Scientist: Which surface of Spore-associated protein A does this 92-residue minibinder cover?

Target: MAVGAVTGALVVGGTAAAYAVTTSTKLSNGTLSFTAQDGSAYGDSSVFYASTAYKKTAGSKVSVRLEMITKDGRFGSSDAYKSVSAGQTVITQWGGVSKSRYASDCKATGSMWATGSIYYTPTVHFC

Starting binder: GLELEKITLNKYTLDGEDFVNIYVSLKSGKRADIDIGKDIVKIILKEKNNKGFLIPTDKYDIPRDKDYKKKVLEALKGKFPVEEIKKELEKV

In silico complex, binder last:
């Protein structure tokens, strides 16, 4: 199932390079995931789309705040706190986000605040 | 309207710099994200569309000079409930 860099010949032109990139962080009580997608896939290369999701698999109900961090929007791209219990997934989505205004380096990171702690995904380089 | 759903203040550190974040959610779906750093206040206004996506609508960069709190309130006047935001700013 791992097709990494060794199998570039398996890539059908454009599909992998033009589309969403997802990273995730495994936490003790769930998984934090971040996805970013270049708007060129929808005909507008000036913007991108993103989501941060937390799938909670264990532990007590918590209140979380899901964020996207970009060069020009440090912790400024977040949603309100959401309550999540084991067995649930919460998600925040961003659309039409200007690359030049918010992520001129084409990089974005997902994060989650939970009870005075912050957790991060690996950074996505989406274009 | 300007009916407040929730307002929070959170402190955090990123890349060795300390920040205070004030986050304002209106019942209309409009959002204000106010990040107060050492030298600059960055404000991103957003609104949630009917599919649940956050769409950024405005960005302000305000130098953190002696008048920055007044300038933040002026930038948000008529768009967000500035008296509630003022109360949170007084904690900074």
């Amino acid at each position: 199932m791992a097709v990494g860099a060794v199998t570039g010949a398996l890539v059908v032109g454009g599909t992998a390079a033009a589309y969403a990139v997802t990273t995730s962080t495994k936490l003790s009580n769930g998984t934090l995931s971040f996805t970013a997608q270049d708007g060129s896939a929808y005909g507008d290369s000036s913007v991108f789309y993103a989501s941060t999701a937390y799938k909670k698999t264990a532990g007590s109900k918590v209140s979380v705040r899901l964020e996207m961090i970009t060069k020009d929007g440090r912790f400024g791209s977040s949603d309100a706190y959401k309550s999540v219990s084991a067995g649930q997934t919460v998600i925040t989505q961003w659309g039409g986000v200007s690359k030049s205004r918010y992520a001129s380096d084409c990089k974005a990171t997902g994060s989650m605040w939970a009870t005075g702690s912050i957790y991060y995904t690996p950074t996505v380089h989406f274009c | 309207g300007l009916e407040l759903e929730k307002i929070t203040l959170n402190k955090y550190t990123l890349d060795g710099e300390d920040f205070v974040n004030i986050y304002v959610s209106l019942k209309s779906g409009k959002r204000a994200d106010i990040d107060i750093g050492k030298d600059i206040v960055k404000i991103i206004l957003k609104e949630k569309n009917n599919k649940g996506f956050l769409i950024p609508t405005d960005k302000y960069d305000i130098p953190r000079d002696k008048d920055y709190k007044k300038k933040v309130l002026e930038a948000l006047k008529g768009k967000f409930p500035v008296e509630e935001i003022k109360k949170e700013l007084e904690k900074v």

Colleague: It covers several strands and their adjoining loops, where the target mixes aromatic residues such as Tyr81, Trp94, Tyr102 and Trp113 with charged ones such as Arg65 and Asp79. Every structure and every effect on binding here is computed, with none measured.

Scientist: Each design edits the best binder so far, the parent. Binder Pro56 rests against target Val97 and Tyr102, while binder Asp58 grazes target Arg101 and Tyr102. With Pro56Val+Asp58Met, would binding get stronger?

Colleague: No, it is predicted to weaken sharply, and no reliable bound arrangement emerges. Proline's compact ring may suit that patch, but either edit could be responsible.

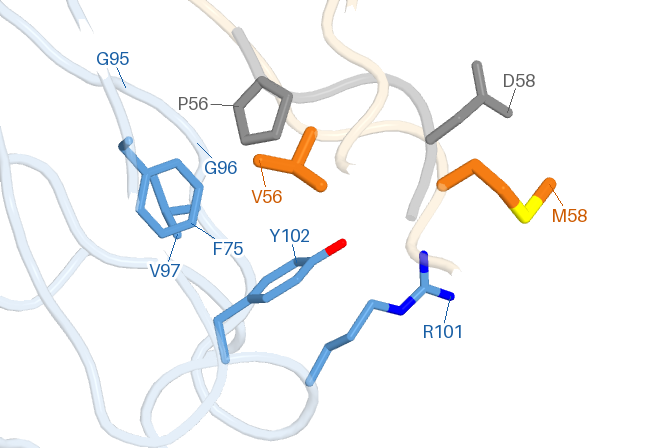
Pro56Val+Asp58Met is shown near target Val97, Arg101 and Tyr102, with old side chains gray, new ones orange and target residues blue. Dashes in these pictures mark polar contacts in a single prediction; the text counts only contacts that most of the models share.

Scientist: Binder Asn21 hydrogen-bonds to target Arg65. Is Asn21Gln+Pro56Arg, which also replaces that proline, bad news for binding?

Colleague: Yes, predicted binding suffers badly, and the binder's placement is uncertain. Arginine may be too long and polar for the proline's site, though the glutamine could also matter.

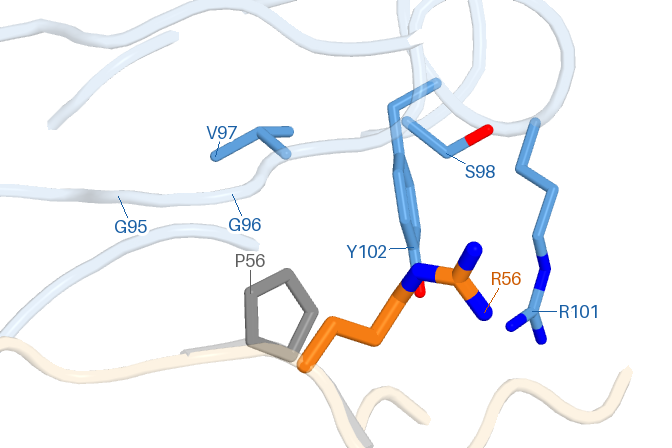
Pro56Arg is overlaid on the parent's pose near target Val97 and Tyr102.

Scientist: Binder Asn10, on the first strand, hydrogen-bonds to target Tyr81. Where does Asn10Glu land relative to the parent?

Colleague: Far below it in the predictions, with no dependable complex. A negative charge may be a poor match for this aromatic neighborhood.

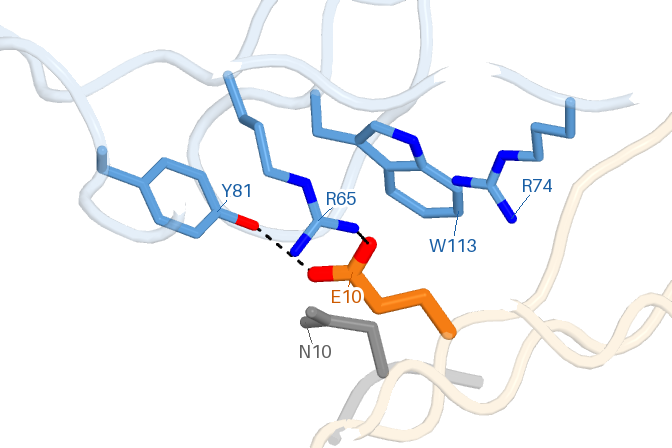
Asn10Glu is shown with target Arg65, Tyr81 and Trp113.

Scientist: Binder Phe53 lies against target Tyr49, Gln93, Trp94 and Gly95. Does Phe53Asn retain, exceed or fall short of the parent's binding?

Colleague: It is predicted to fall short. Its contacts are unresolved, but a small polar amide probably cannot replace the ring's broad packing surface.

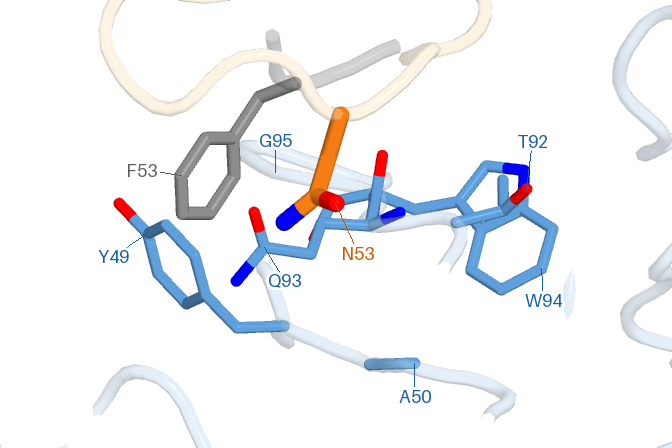
Phe53Asn is overlaid on the parent's pose near target Tyr49 and Trp94.

Scientist: Binder Tyr12 leans on target Trp113. Would Tyr12Trp strengthen binding?

Colleague: No, computed binding weakens instead, and the design has no clear docking position. Being aromatic is apparently not enough, and the larger ring may not fit.

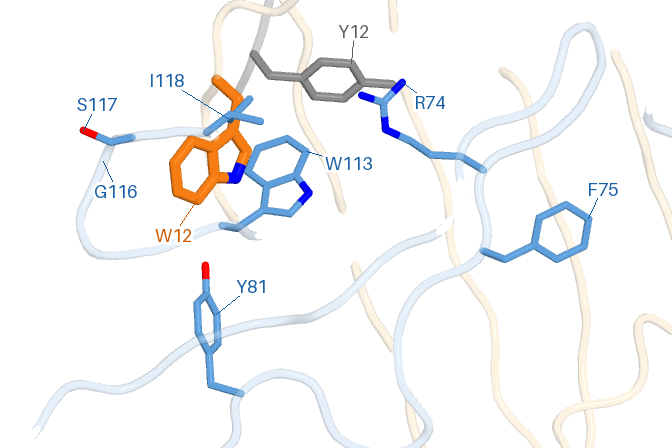
Tyr12Trp is shown with target Arg74, Trp113 and Ile118.

Scientist: Binder Lys42 has no consistent partner, while Pro56 meets target Val97 and Tyr102. Is Lys42Arg+Pro56Ile bad news?

Colleague: Yes, modelled binding drops steeply, leaving no trustworthy pose. All three designs replacing Pro56 fare poorly, suggesting that its shape or backbone rigidity matters, although each carries a second edit.

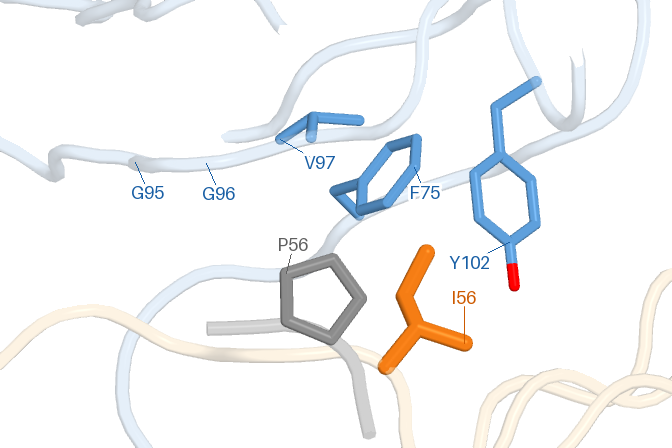
Pro56Ile is shown with target Phe75, Val97 and Tyr102.

Scientist: Binder Lys6 just brushes target Tyr81, and binder Ile55 sits against target Gly95. Where does Lys6Glu+Ile55Val land?

Colleague: Far above the parent in predicted binding, so both edits carry forward. Glu6 rests on target Ala80, and Val55 lightly touches target Gly95 and Gly96. New hydrogen bonds join binder Thr8 to target Arg65 and binder Tyr23 to the backbone of target Ala80. A negative charge may suit the region around Arg65, but neither edit can take the credit alone.

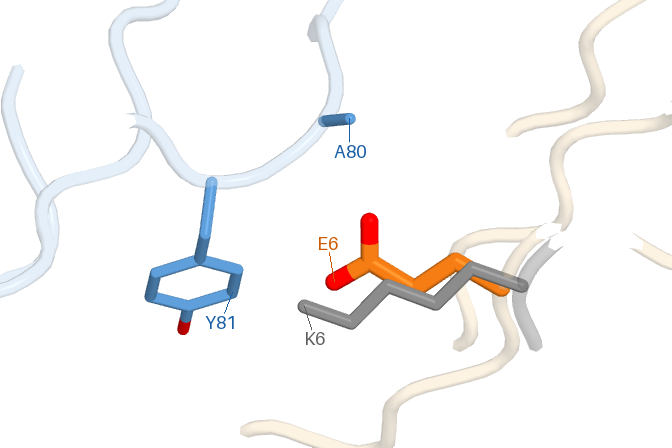
Lys6Glu is shown with target Ala80 and Tyr81.

Scientist: In this parent, binder Asn10 hydrogen-bonds to target Tyr81 and touches Trp113. Does Asn10Lys match, exceed or fall short of it?

Colleague: It exceeds it in the predictions and becomes the parent. Lys10 keeps the hydrogen bond and lies against both rings, despite the like charge of target Arg65 nearby. Among other shifts, binder Glu6 gains a salt bridge to Arg65, while binder Asn21 loses its hydrogen bond there. A long chain with a positive tip plausibly suits aromatic faces, which would also fit glutamate's poor showing.

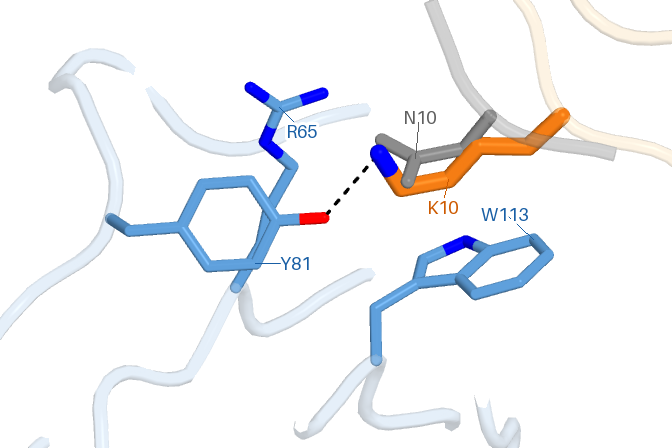
Asn10Lys is shown with target Arg65, Tyr81 and Trp113.

Scientist: Binder Ile44, on the fourth strand, nestles against target Gly73, Phe75 and Tyr102. Would Ile44Thr bind more strongly?

Colleague: No, it is expected to bind far more weakly, and no convincing complex forms. Threonine is also branched, but smaller and polar, so it probably covers those rings poorly.

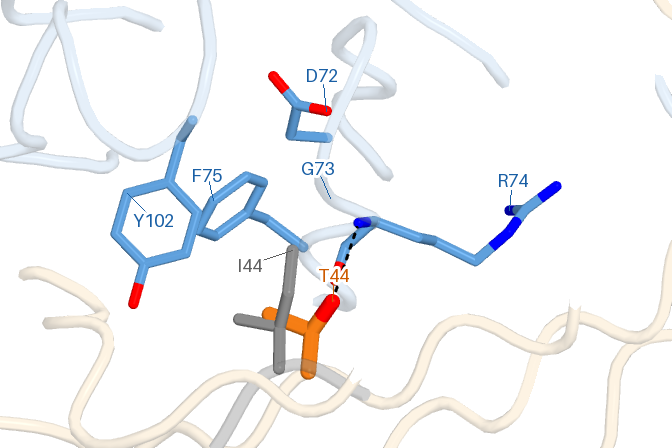
Ile44Thr is shown with target Gly73, Phe75 and Tyr102.

Scientist: Binder Lys42 now forms a salt bridge with target Asp72 and a hydrogen bond to the backbone of target Lys71. Does Lys42His hurt?

Colleague: Yes, predicted binding suffers. His42 only skims target Asp72 and Arg74, probably because it lacks lysine's reach and steady charge. Elsewhere, binder Lys10 gains a salt bridge to target Glu67 but loses its packing against Tyr81.

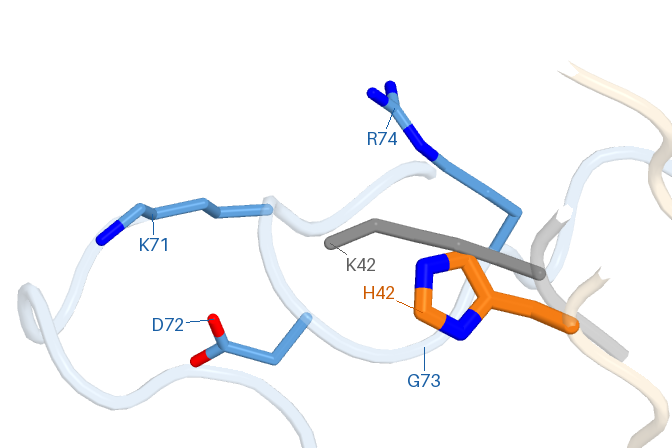
Lys42His is shown with target Lys71, Asp72 and Arg74.

Scientist: Back at binder Ile44, against target Gly73, Phe75 and Tyr102, where does Ile44Trp land?

Colleague: Far below the parent, by prediction, with no settled placement. Tryptophan is probably too bulky. Together with threonine, it suggests that the site needs both the right size and a nonpolar surface.

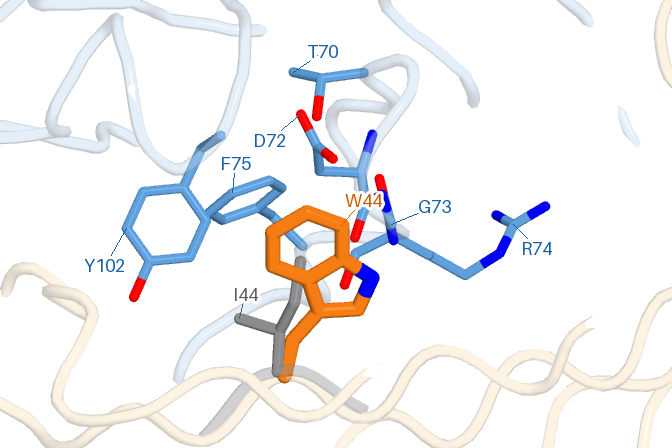
Ile44Trp is overlaid on the parent's pose near target Phe75 and Tyr102.

Scientist: Binder Arg31 touches target Ser78 and hydrogen-bonds to its backbone. Does Arg31Ser retain, exceed or fall short of the parent's binding?

Colleague: Its computed binding exceeds the parent's, so the edit is kept. Ser31 still touches Ser78, without the hydrogen bond. Binder Tyr23 gains contact with target Ser77, and binder Lys46 and Asp58 gain hydrogen bonds to target Gly76 and Tyr102, respectively, while some first-strand contacts disappear. A smaller side chain may let its neighbors settle, but the contacts don't clearly explain the gain.

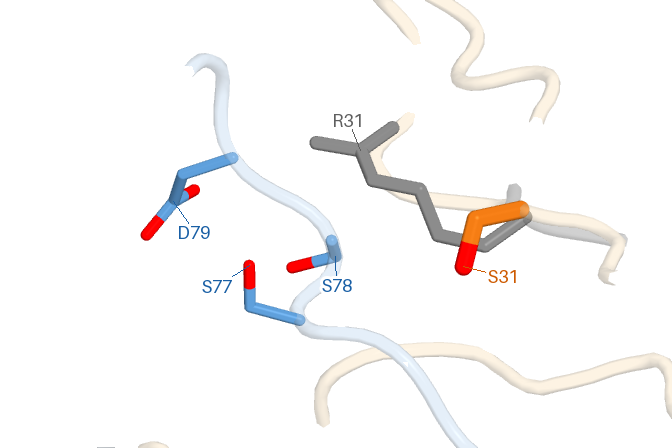
Arg31Ser is shown with target Ser77, Ser78 and Asp79.

Scientist: Binder Tyr23 lies against target Arg65, Gly76 and Ser77 and hydrogen-bonds to the backbone of Ser77 and Ser78. Binder Phe53 covers target Gln93 through Gly95. Is Tyr23Leu+Phe53Asp bad news?

Colleague: Yes, predicted binding falls heavily, and the pose is unreliable. Leucine lacks tyrosine's hydroxyl, and aspartate, like asparagine earlier, removes the ring at position 53. Either loss or both could be responsible.

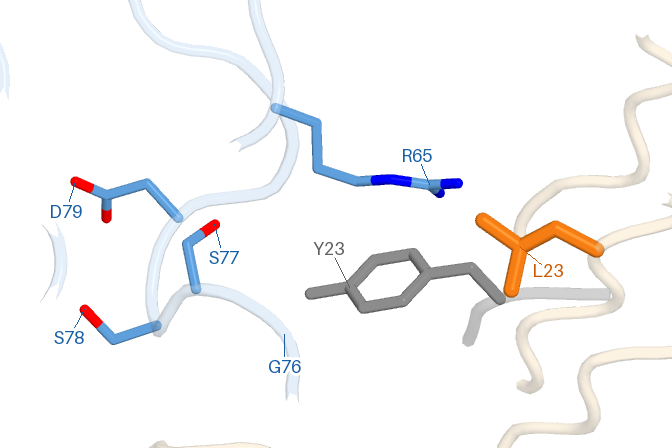
Tyr23Leu is shown with target Arg65, Ser77 and Ser78.

Scientist: Binder Glu6 pairs with target Arg65 and touches Ala80. Binder Lys46 lies along target Phe75 and Gly76, hydrogen-bonding to the latter's backbone. Where does Glu6Arg+Lys46Asn land?

Colleague: Far below the parent in modelled binding, with no credible arrangement. Arginine may repel target Arg65, and asparagine may be too short to replace lysine, but their effects can't be separated.

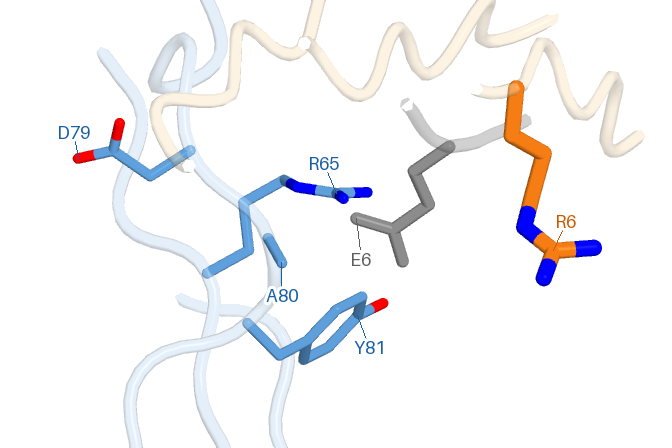
Glu6Arg is overlaid on the parent's pose near target Arg65 and Ala80.

Scientist: Binder Asp33 touches target Arg74 and hydrogen-bonds to the Gly76 backbone, close to the like charge of target Glu67. Binder Ile44 still meets target Gly73, Phe75 and Tyr102. Does Asp33Phe+Ile44Glu match, beat or trail the parent?

Colleague: It is predicted to trail by a wide margin, with its contacts undefined. Burying glutamate against the rings is probably costly, and phenylalanine's side chain cannot supply the hydrogen bond.

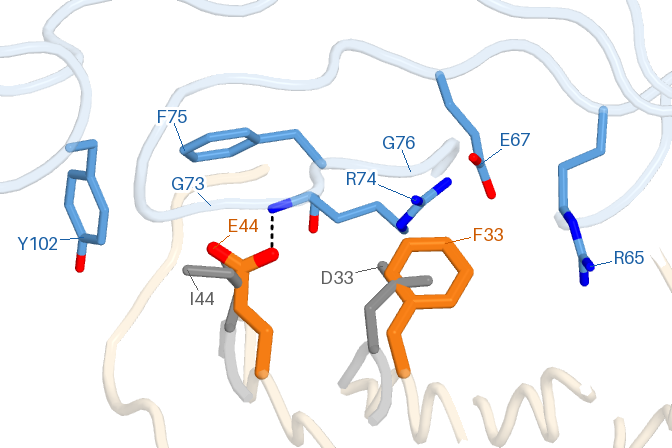
Asp33Phe+Ile44Glu is shown with target Glu67, Arg74, Phe75 and Tyr102.

Scientist: Tyr23Val+Ile44Tyr replaces that same isoleucine and the binder tyrosine spanning target Arg65 and Gly76 through Ser78. Would binding get stronger?

Colleague: No, it is predicted to weaken greatly. Val23 touches only target Arg65, losing the backbone hydrogen bonds. Tyr44 meets target Gly73 and Arg74 but no longer Phe75 or Tyr102. Binder Asn21 regains its bond to Arg65, while binder Glu6 loses its salt bridge. Valine seems too short and tyrosine too large, though neither edit is isolated.

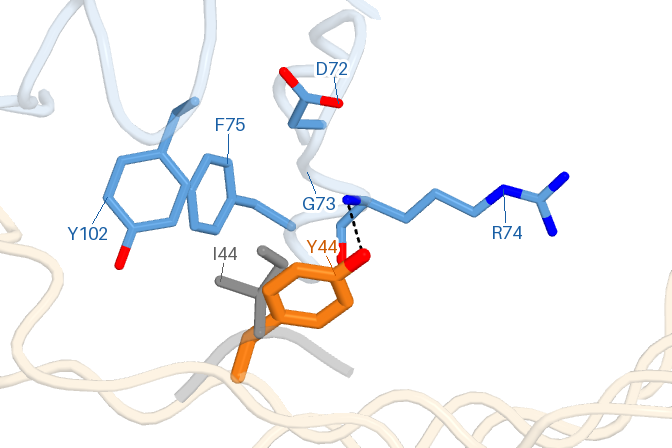
Ile44Tyr is shown with target Gly73, Arg74, Phe75 and Tyr102.

Scientist: Which design ranks highest overall?

Colleague: The one carrying Lys6Glu+Asn10Lys+Arg31Ser+Ile55Val. Its predicted binding is far better than the start's, and its interface is modelled with confidence.

Its sequence is: GLELEEITLKKYTLDGEDFVNIYVSLKSGKSADIDIGKDIVKIILKEKNNKGFLVPTDKYDIPRDKDYKKKVLEALKGKFPVEEIKKELEKV

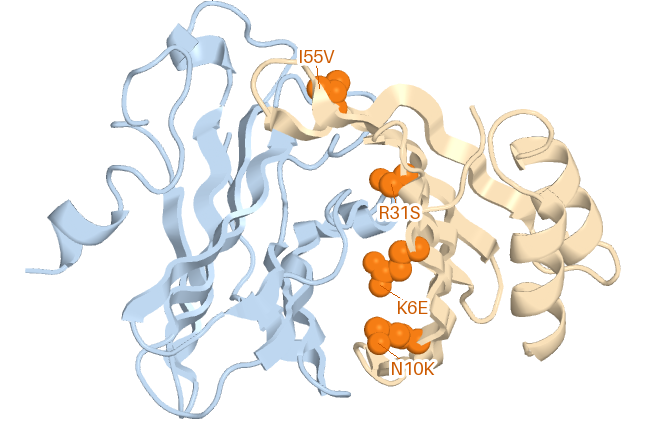
The whole final complex is shown with the target pale blue, the binder pale orange and side chains that differ from the start as orange spheres.

Scientist: So what does this target want from a binder?

Colleague: The predictions favor closely fitted nonpolar packing: a medium-sized isoleucine at binder position 44 against target Phe75 and Tyr102, a phenylalanine at 53 against target Trp94, and probably a proline at 56. Beside them, binder Leu54 pairs its backbone with target Gln93 and Gly95.

Around that core, they favor lysine at binder position 10 against target Tyr81 and Trp113, tyrosine over tryptophan at 12, a small serine at 31, and lysine at 42 reaching toward target Lys71 and Asp72. Paired edits give less direct support to binder Glu6 opposite target Arg65, and to binder Tyr23, Asp33 and Lys46 bonding to the target backbone from Gly76 to Ser78.

They argue against glutamate at binder position 10, small polar residues at 53, and polar or bulky replacements at 44.